The starting design is a 121-residue nanobody that sits against a helical patch of its target, a transcriptional regulator from Streptomyces.

Target sequence: MNHSANISHEAVLRARVALLGSEVLPLRQRVAAYRLLAQVSPPSYLPLLAEALWEYDPHEFAHRPEIKLALRAESVAAARRMHAVEPGWAGLLVTSLVHYEEQLALMGRTTEAGAAAEEAARLRSEFGPAAGR

Starting nanobody: QVQLQESGGGLVQPGGSLRLSCAASGFTISEVDMYWVRQAPEKGLEWVSTISDGSGSTYYKESVKGRFTVSRDNAKNTLYLQMNSLKPEDAAQYYCATLLNSPRHGVRAYRGQGTQVTVSS

Folding the sequences together gives this model.
Amino acid sequence: MNHSANISHEAVLRARVALLGSEVLPLRQRVAAYRLLAQVSPPSYLPLLAEALWEYDPHEFAHRPEIKLALRAESVAAARRMHAVEPGWAGLLVTSLVHYEEQLALMGRTTEAGAAAEEAARLRSEFGPAAGR
Amino acid sequence: QVQLQESGGGLVQPGGSLRLSCAASGFTISEVDMYWVRQAPEKGLEWVSTISDGSGSTYYKESVKGRFTVSRDNAKNTLYLQMNSLKPEDAAQYYCATLLNSPRHGVRAYRGQGTQVTVSS
């Protein structure tokens, strides 16, 4: 997937117009638009991408836990990118880590869940609840 | 407090011209992409034109290229659409729109109430 440099202008326009034309797109379509737009306007769309990825209803993917975990991991990655450029967005990263931890715990991956929980706790102690979202 | 208010619509003959205005408040229009979209009766929302943040690059739906010109006046915080050589198929309710990142809700779409353009002989 070539997402770093060669995003077509037409694809960007279509994604932006799609977001204008509907109050709510189906979740898959929203994620696709945010993934693309986060490549060209990261501070504007990384929070939306992270949130859309963790908003997936667990029941929707109840039979596919590996897909849910991958989506939660991508949410954490988007939130890390946002936090790296704007430290006031530590709250977004804490929230994404909590959702990621929950999915790992449901899958019995306790060591990894503990690591996610430890990172969230460190961020809370370092930045506090007043930062960003 | 984010508000968009369109004006300048009306009735014109085919071949006529109109200039639409969109007064914006609660944000700075030069800092975001601004859009003109339109909706005819019983049709979906159709993209017409875009003016980009910063650089002010302009983009048009193919059927309006050469006839419509989007512009903005940053001092008045106002977006414009100059519509020339109007055709019956251009008749619609016209809206200005944008996507804004809000501290409470993330990026949200905003549109005004629209202004009606009617083209008839």

Residues are numbered sequentially along each chain, not by an antibody scheme. From the binder's CDR3, L99 rests on target R16, L19 and L20, A97 and A109 also meet L20, and V107 lies against target Y45 and L48. In CDR1, D33 forms a salt bridge with target R16, and Y35 contacts R16 and L20. Framework W47 covers target L13 and V17. All structures and binding effects here are computed, and none is measured. Each step alters the best design so far, called the parent.

Do L100G and G106S together improve, impair or maintain binding? They likely impair it, and the parent stays. In the parent's CDR3, L100 has no steady target contact and G106 only grazes target L48. The variant cannot be placed reliably on the target. With so little contact at stake, the cause may be loop shape, since adding one glycine and removing another changes where the backbone can bend.

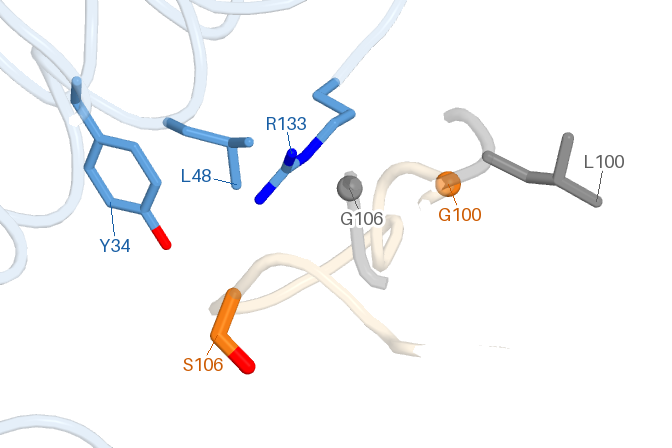
L100G and G106S on the parent's pose near target Y34, L48 and R133, with old side chains gray, new ones orange and target residues blue. Dashes in these pictures mark polar contacts in a single prediction; only those that persist from model to model count as bonds in the text.

Is the H105Y variant expected to keep, gain or lose binding? It is likely to keep about the same binding, and the substitution is not carried forward. Neither histidine nor tyrosine at this CDR3 position holds a contact with the target, so the larger ring seems to have nothing to act on.

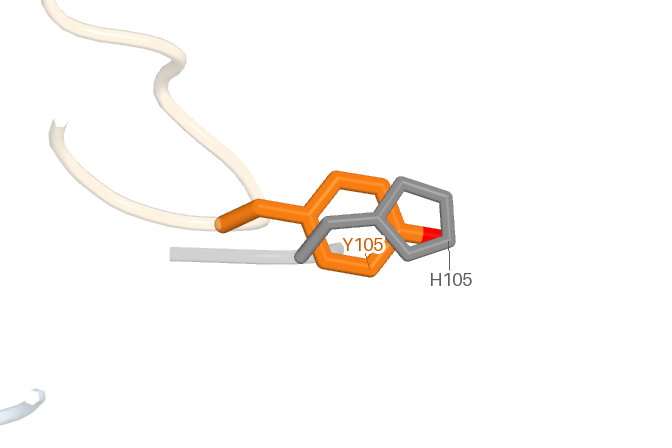
H105Y, with no target residue close enough to be drawn.

How do Y35M, Y59N and N101L affect recognition of the target? Recognition is predicted to suffer, so the parent remains. Binder Y35 lies against target R16 and L20, while Y59 in CDR2 brushes target H9 and N101 in CDR3 brushes target S44. The variant has no dependable pose. Losing the ring at 35 is a plausible cost, but the three effects cannot be separated.

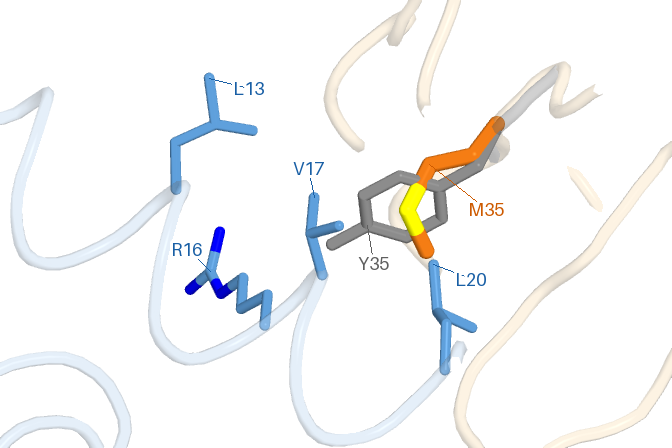
Y35M on the parent's pose, beside target L13, R16, V17 and L20.

Does the CDR3 combination L99F, P103K and R104D improve binding, or is it a liability? It improves predicted binding and becomes the parent. F99 keeps leucine's contacts with target R16 and L20, though not L19, while K103 and D104 lightly touch target W89 and R133.

Elsewhere, binder N101 gains a hydrogen bond to target S44, binder V107 bonds backbone to backbone with S44, and framework R111 bonds to the backbone of target L20. Binder D33 loses its salt bridge, and Y35 its packing on R16 and L20. The grip appears to shift away from CDR1 toward CDR3, though this step alone cannot credit any one substitution.

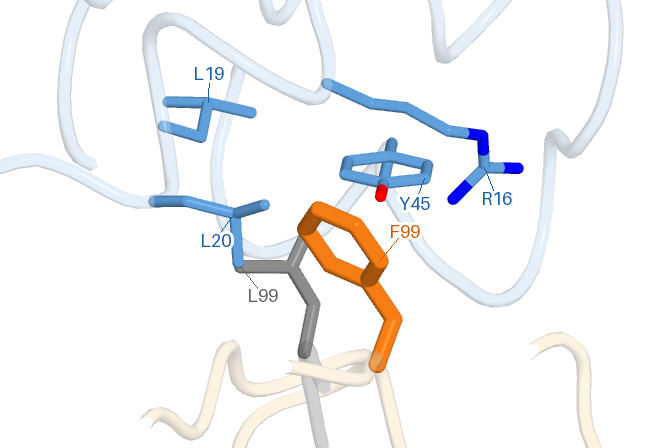
L99F among target R16, L19, L20 and Y45.

With F99M and A109V, is binding tightened or loosened? Greatly loosened, by the prediction, and both are discarded. In the parent, F99 presses on target R16 and L20, and A109 skims L19 and L20. No convincing complex emerges for the variant. Flexible methionine may be a poor substitute for a flat ring, branched valine may crowd the helix, or both.

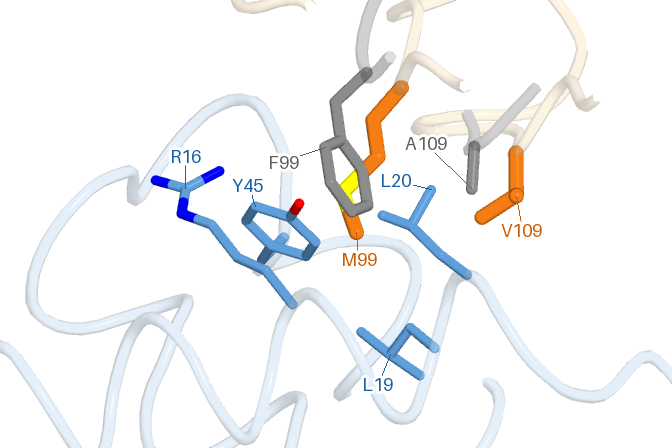
F99M and A109V with target R16, L19, L20 and Y45.

If the binder carried F99L and H105Y, would its binding get stronger? No, it is expected to weaken, and the parent stands. The step removes the ring resting on target R16 and L20 and enlarges H105, which now grazes target L48 and W89. The resulting pose is uncertain. H105Y is neutral in the starting design, which casts suspicion on F99L, although the histidine's surroundings have since changed.

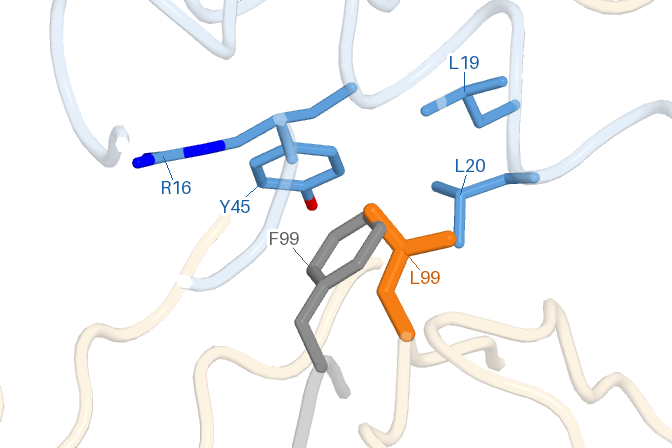
F99L beside target R16, L19, L20 and Y45.

Is V107A likely to improve, impair or maintain binding? It likely improves it, and is carried forward. Like valine, alanine makes the backbone hydrogen bond with target S44 and sits against S44 and Y45. Meanwhile, binder F99 gains contact with target L19. A backbone bond needs no large side chain, and trimming this one may let CDR3 settle more closely.

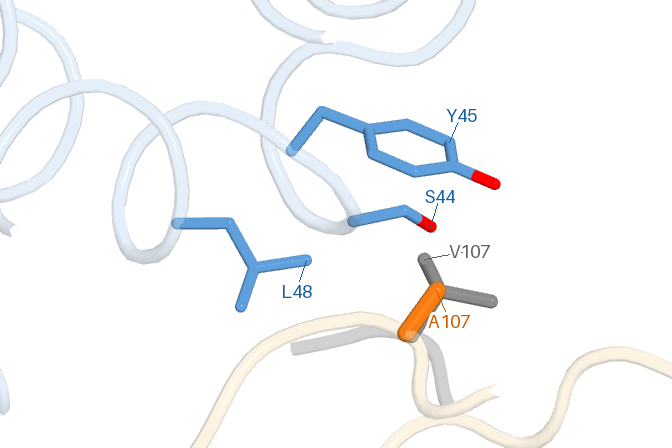
V107A next to target S44, Y45 and L48.

Should the S55E variant keep, gain or lose binding? It is predicted to gain binding, and E55 joins the parent. This CDR2 position has no steady target contact as either serine or glutamate, so the contacts do not explain the gain.

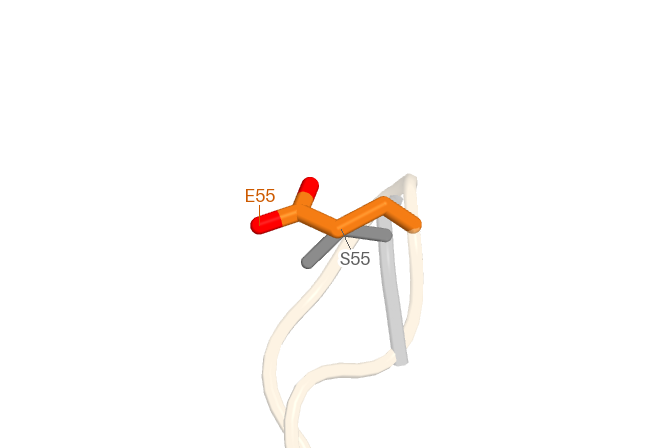
S55E, with no target residue within drawing range.

What do G106A and A109L do to recognition? Predicted recognition suffers badly, and neither is kept. Binder G106 lightly touches target S44, P47, L48 and W89, and A109 just reaches target L19 and L20. With both enlarged, the binder finds no clear placement. These light contacts may mark places with little spare room, or the loop may need glycine's flexibility.

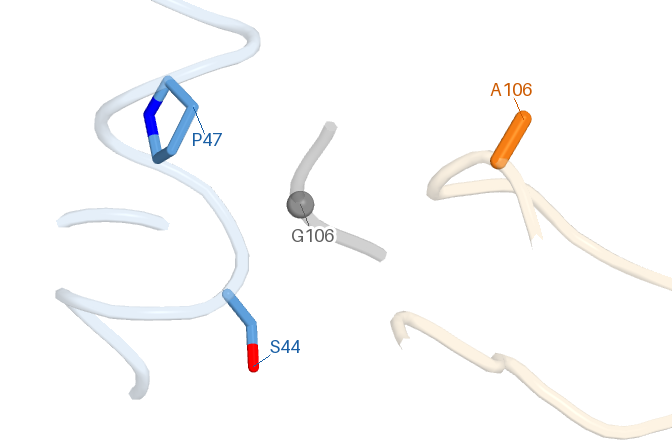
G106A on the parent's pose, near target S44 and P47.

Are F99L and N101K an improvement or a liability? They are a severe liability for modelled binding, and the parent is unchanged. Binder F99 covers target R16, L19 and L20, while N101 lies against target S44 and hydrogen-bonds to it. The variant alters both anchors and has no trustworthy pose. Lysine may be too long to reproduce that bond, but its effect is entangled with loss of the ring.

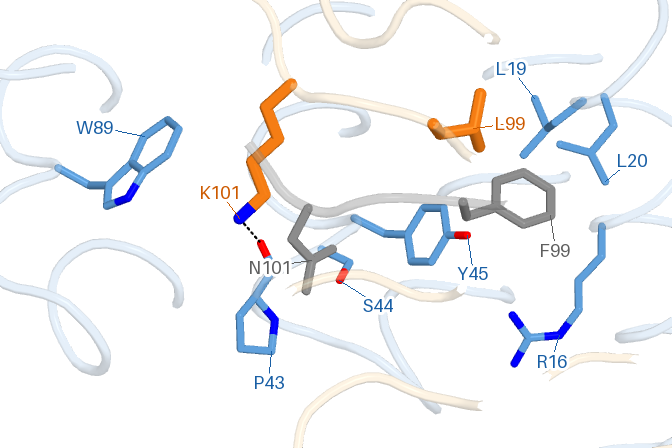
F99L and N101K with target R16, L19, L20, P43, S44, Y45 and W89.

With F99L alone, does binding tighten or loosen? It is computed to loosen sharply, so F99 stays. Where phenylalanine spans target R16, L19 and L20, leucine leaves no reliable complex. This isolates position 99: a broad ring probably covers the two target leucines and the arginine's long side chain better. Leucine does reach these same residues in the starting design, so the reworked interface seems to have come to depend on the ring.

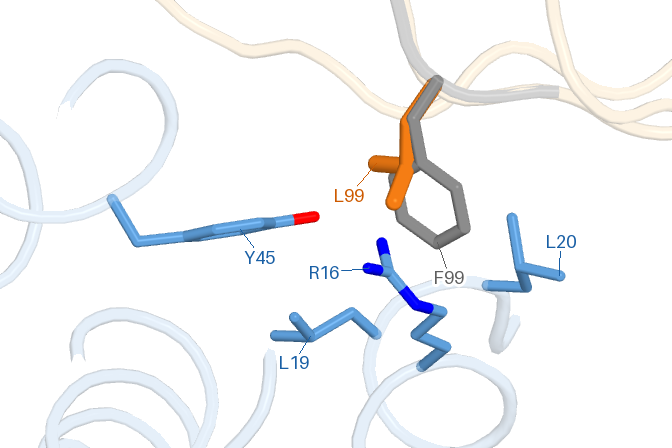
F99L on the parent's pose, among target R16, L19, L20 and Y45.

Would a binder carrying F99L, N101H and A107V bind more strongly? No, predicted binding is far weaker, and the set is dropped. The step changes the ring on target R16, L19 and L20 and both residues that hydrogen-bond to target S44, leaving the pose unresolved. F99L is harmful alone and A107V reverses an earlier gain, so little can be inferred about N101H.

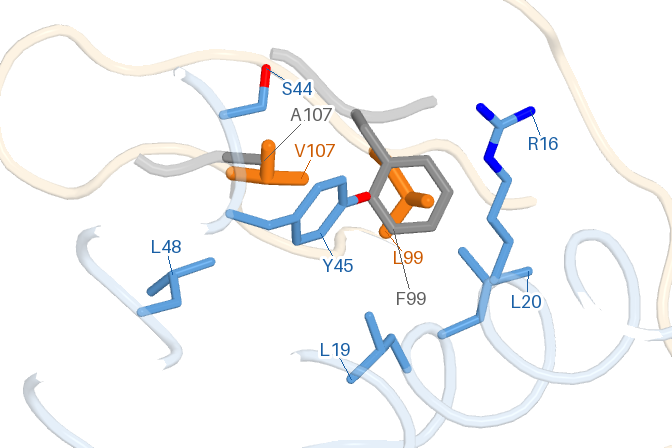
F99L and A107V with target R16, L19, L20, S44, Y45 and L48.

Do D104S, H105S and A109W improve, impair or maintain binding? They likely impair it severely, and the parent is retained. All three parent residues make only glancing contact: D104 with target W89, H105 with P47, L48 and W89, and A109 with L19 and L20. The variant has no credible placement. Tryptophan may simply not fit. Valine, leucine and tryptophan at 109 all accompany large losses, although none is tested alone.

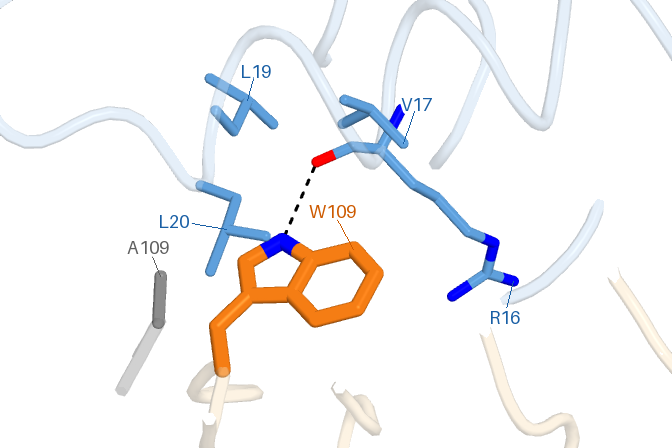
A109W beside target R16, V17, L19 and L20.

Is the variant with N101H and R108K expected to keep, gain or lose binding? It is likely to gain binding, and both substitutions are kept. H101 preserves the hydrogen bond to target S44 and now rests on target P43, whereas asparagine rests on S44 itself. Position 108 has no steady contact before or after. A polar ring that can also lie against proline is an appealing explanation, but K108 may contribute.

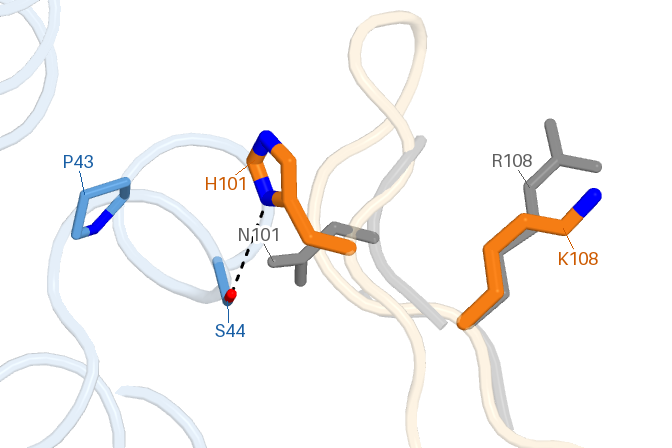
N101H and R108K with target P43 and S44.

How do L100I and S102D affect recognition? Recognition is predicted to improve, and both are adopted. Neither leucine nor isoleucine at 100 holds a target contact, and the faint touch of binder S102 on target W89 disappears with aspartate. The contacts leave this gain unexplained.

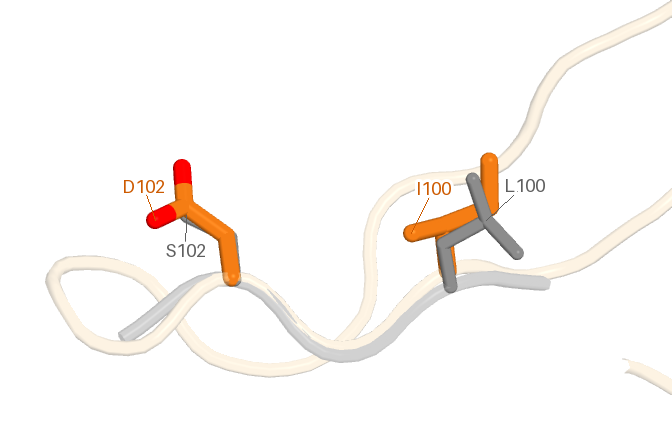
L100I and S102D, with no target residue near enough to be drawn.

The best design overall carries S55E, L99F, L100I, N101H, S102D, P103K, R104D, V107A and R108K. Its predicted binding is far better than the starting design's, and its interface is modelled with confidence.

Final nanobody: QVQLQESGGGLVQPGGSLRLSCAASGFTISEVDMYWVRQAPEKGLEWVSTISDGEGSTYYKESVKGRFTVSRDNAKNTLYLQMNSLKPEDAAQYYCATFIHDKDHGAKAYRGQGTQVTVSS

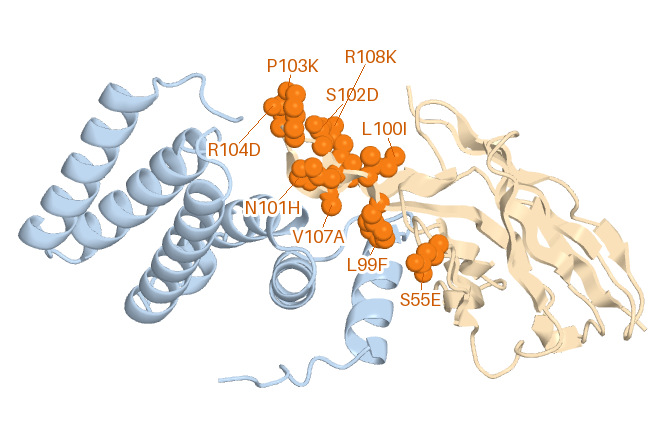
The whole final complex, with the target pale blue, the binder pale orange and side chains that differ from the start as orange spheres.

The predictions favor a binder that covers the target's helix from L13 to L20 with aromatic and other nonpolar side chains. Phenylalanine at binder position 99, over target R16, L19 and L20, is the best-supported choice. Around it, binder Y35 meets target R16 in the final design, A97 meets L20, and framework L45 and W47 between them cover L13, V17 and L20. Binder R111 adds a hydrogen bond to the backbone of target L20 and leans on S22.

At target P43 to Y45, the predictions favor hydrogen bonds to S44 from a compact CDR3: a polar ring such as histidine at binder position 101, and a small alanine at 107 that bonds through its backbone. They argue most directly against trading F99 for leucine or restoring valine at 107. With less certainty, because those substitutions come in combinations, they also discourage enlarging the binder's G106 or A109.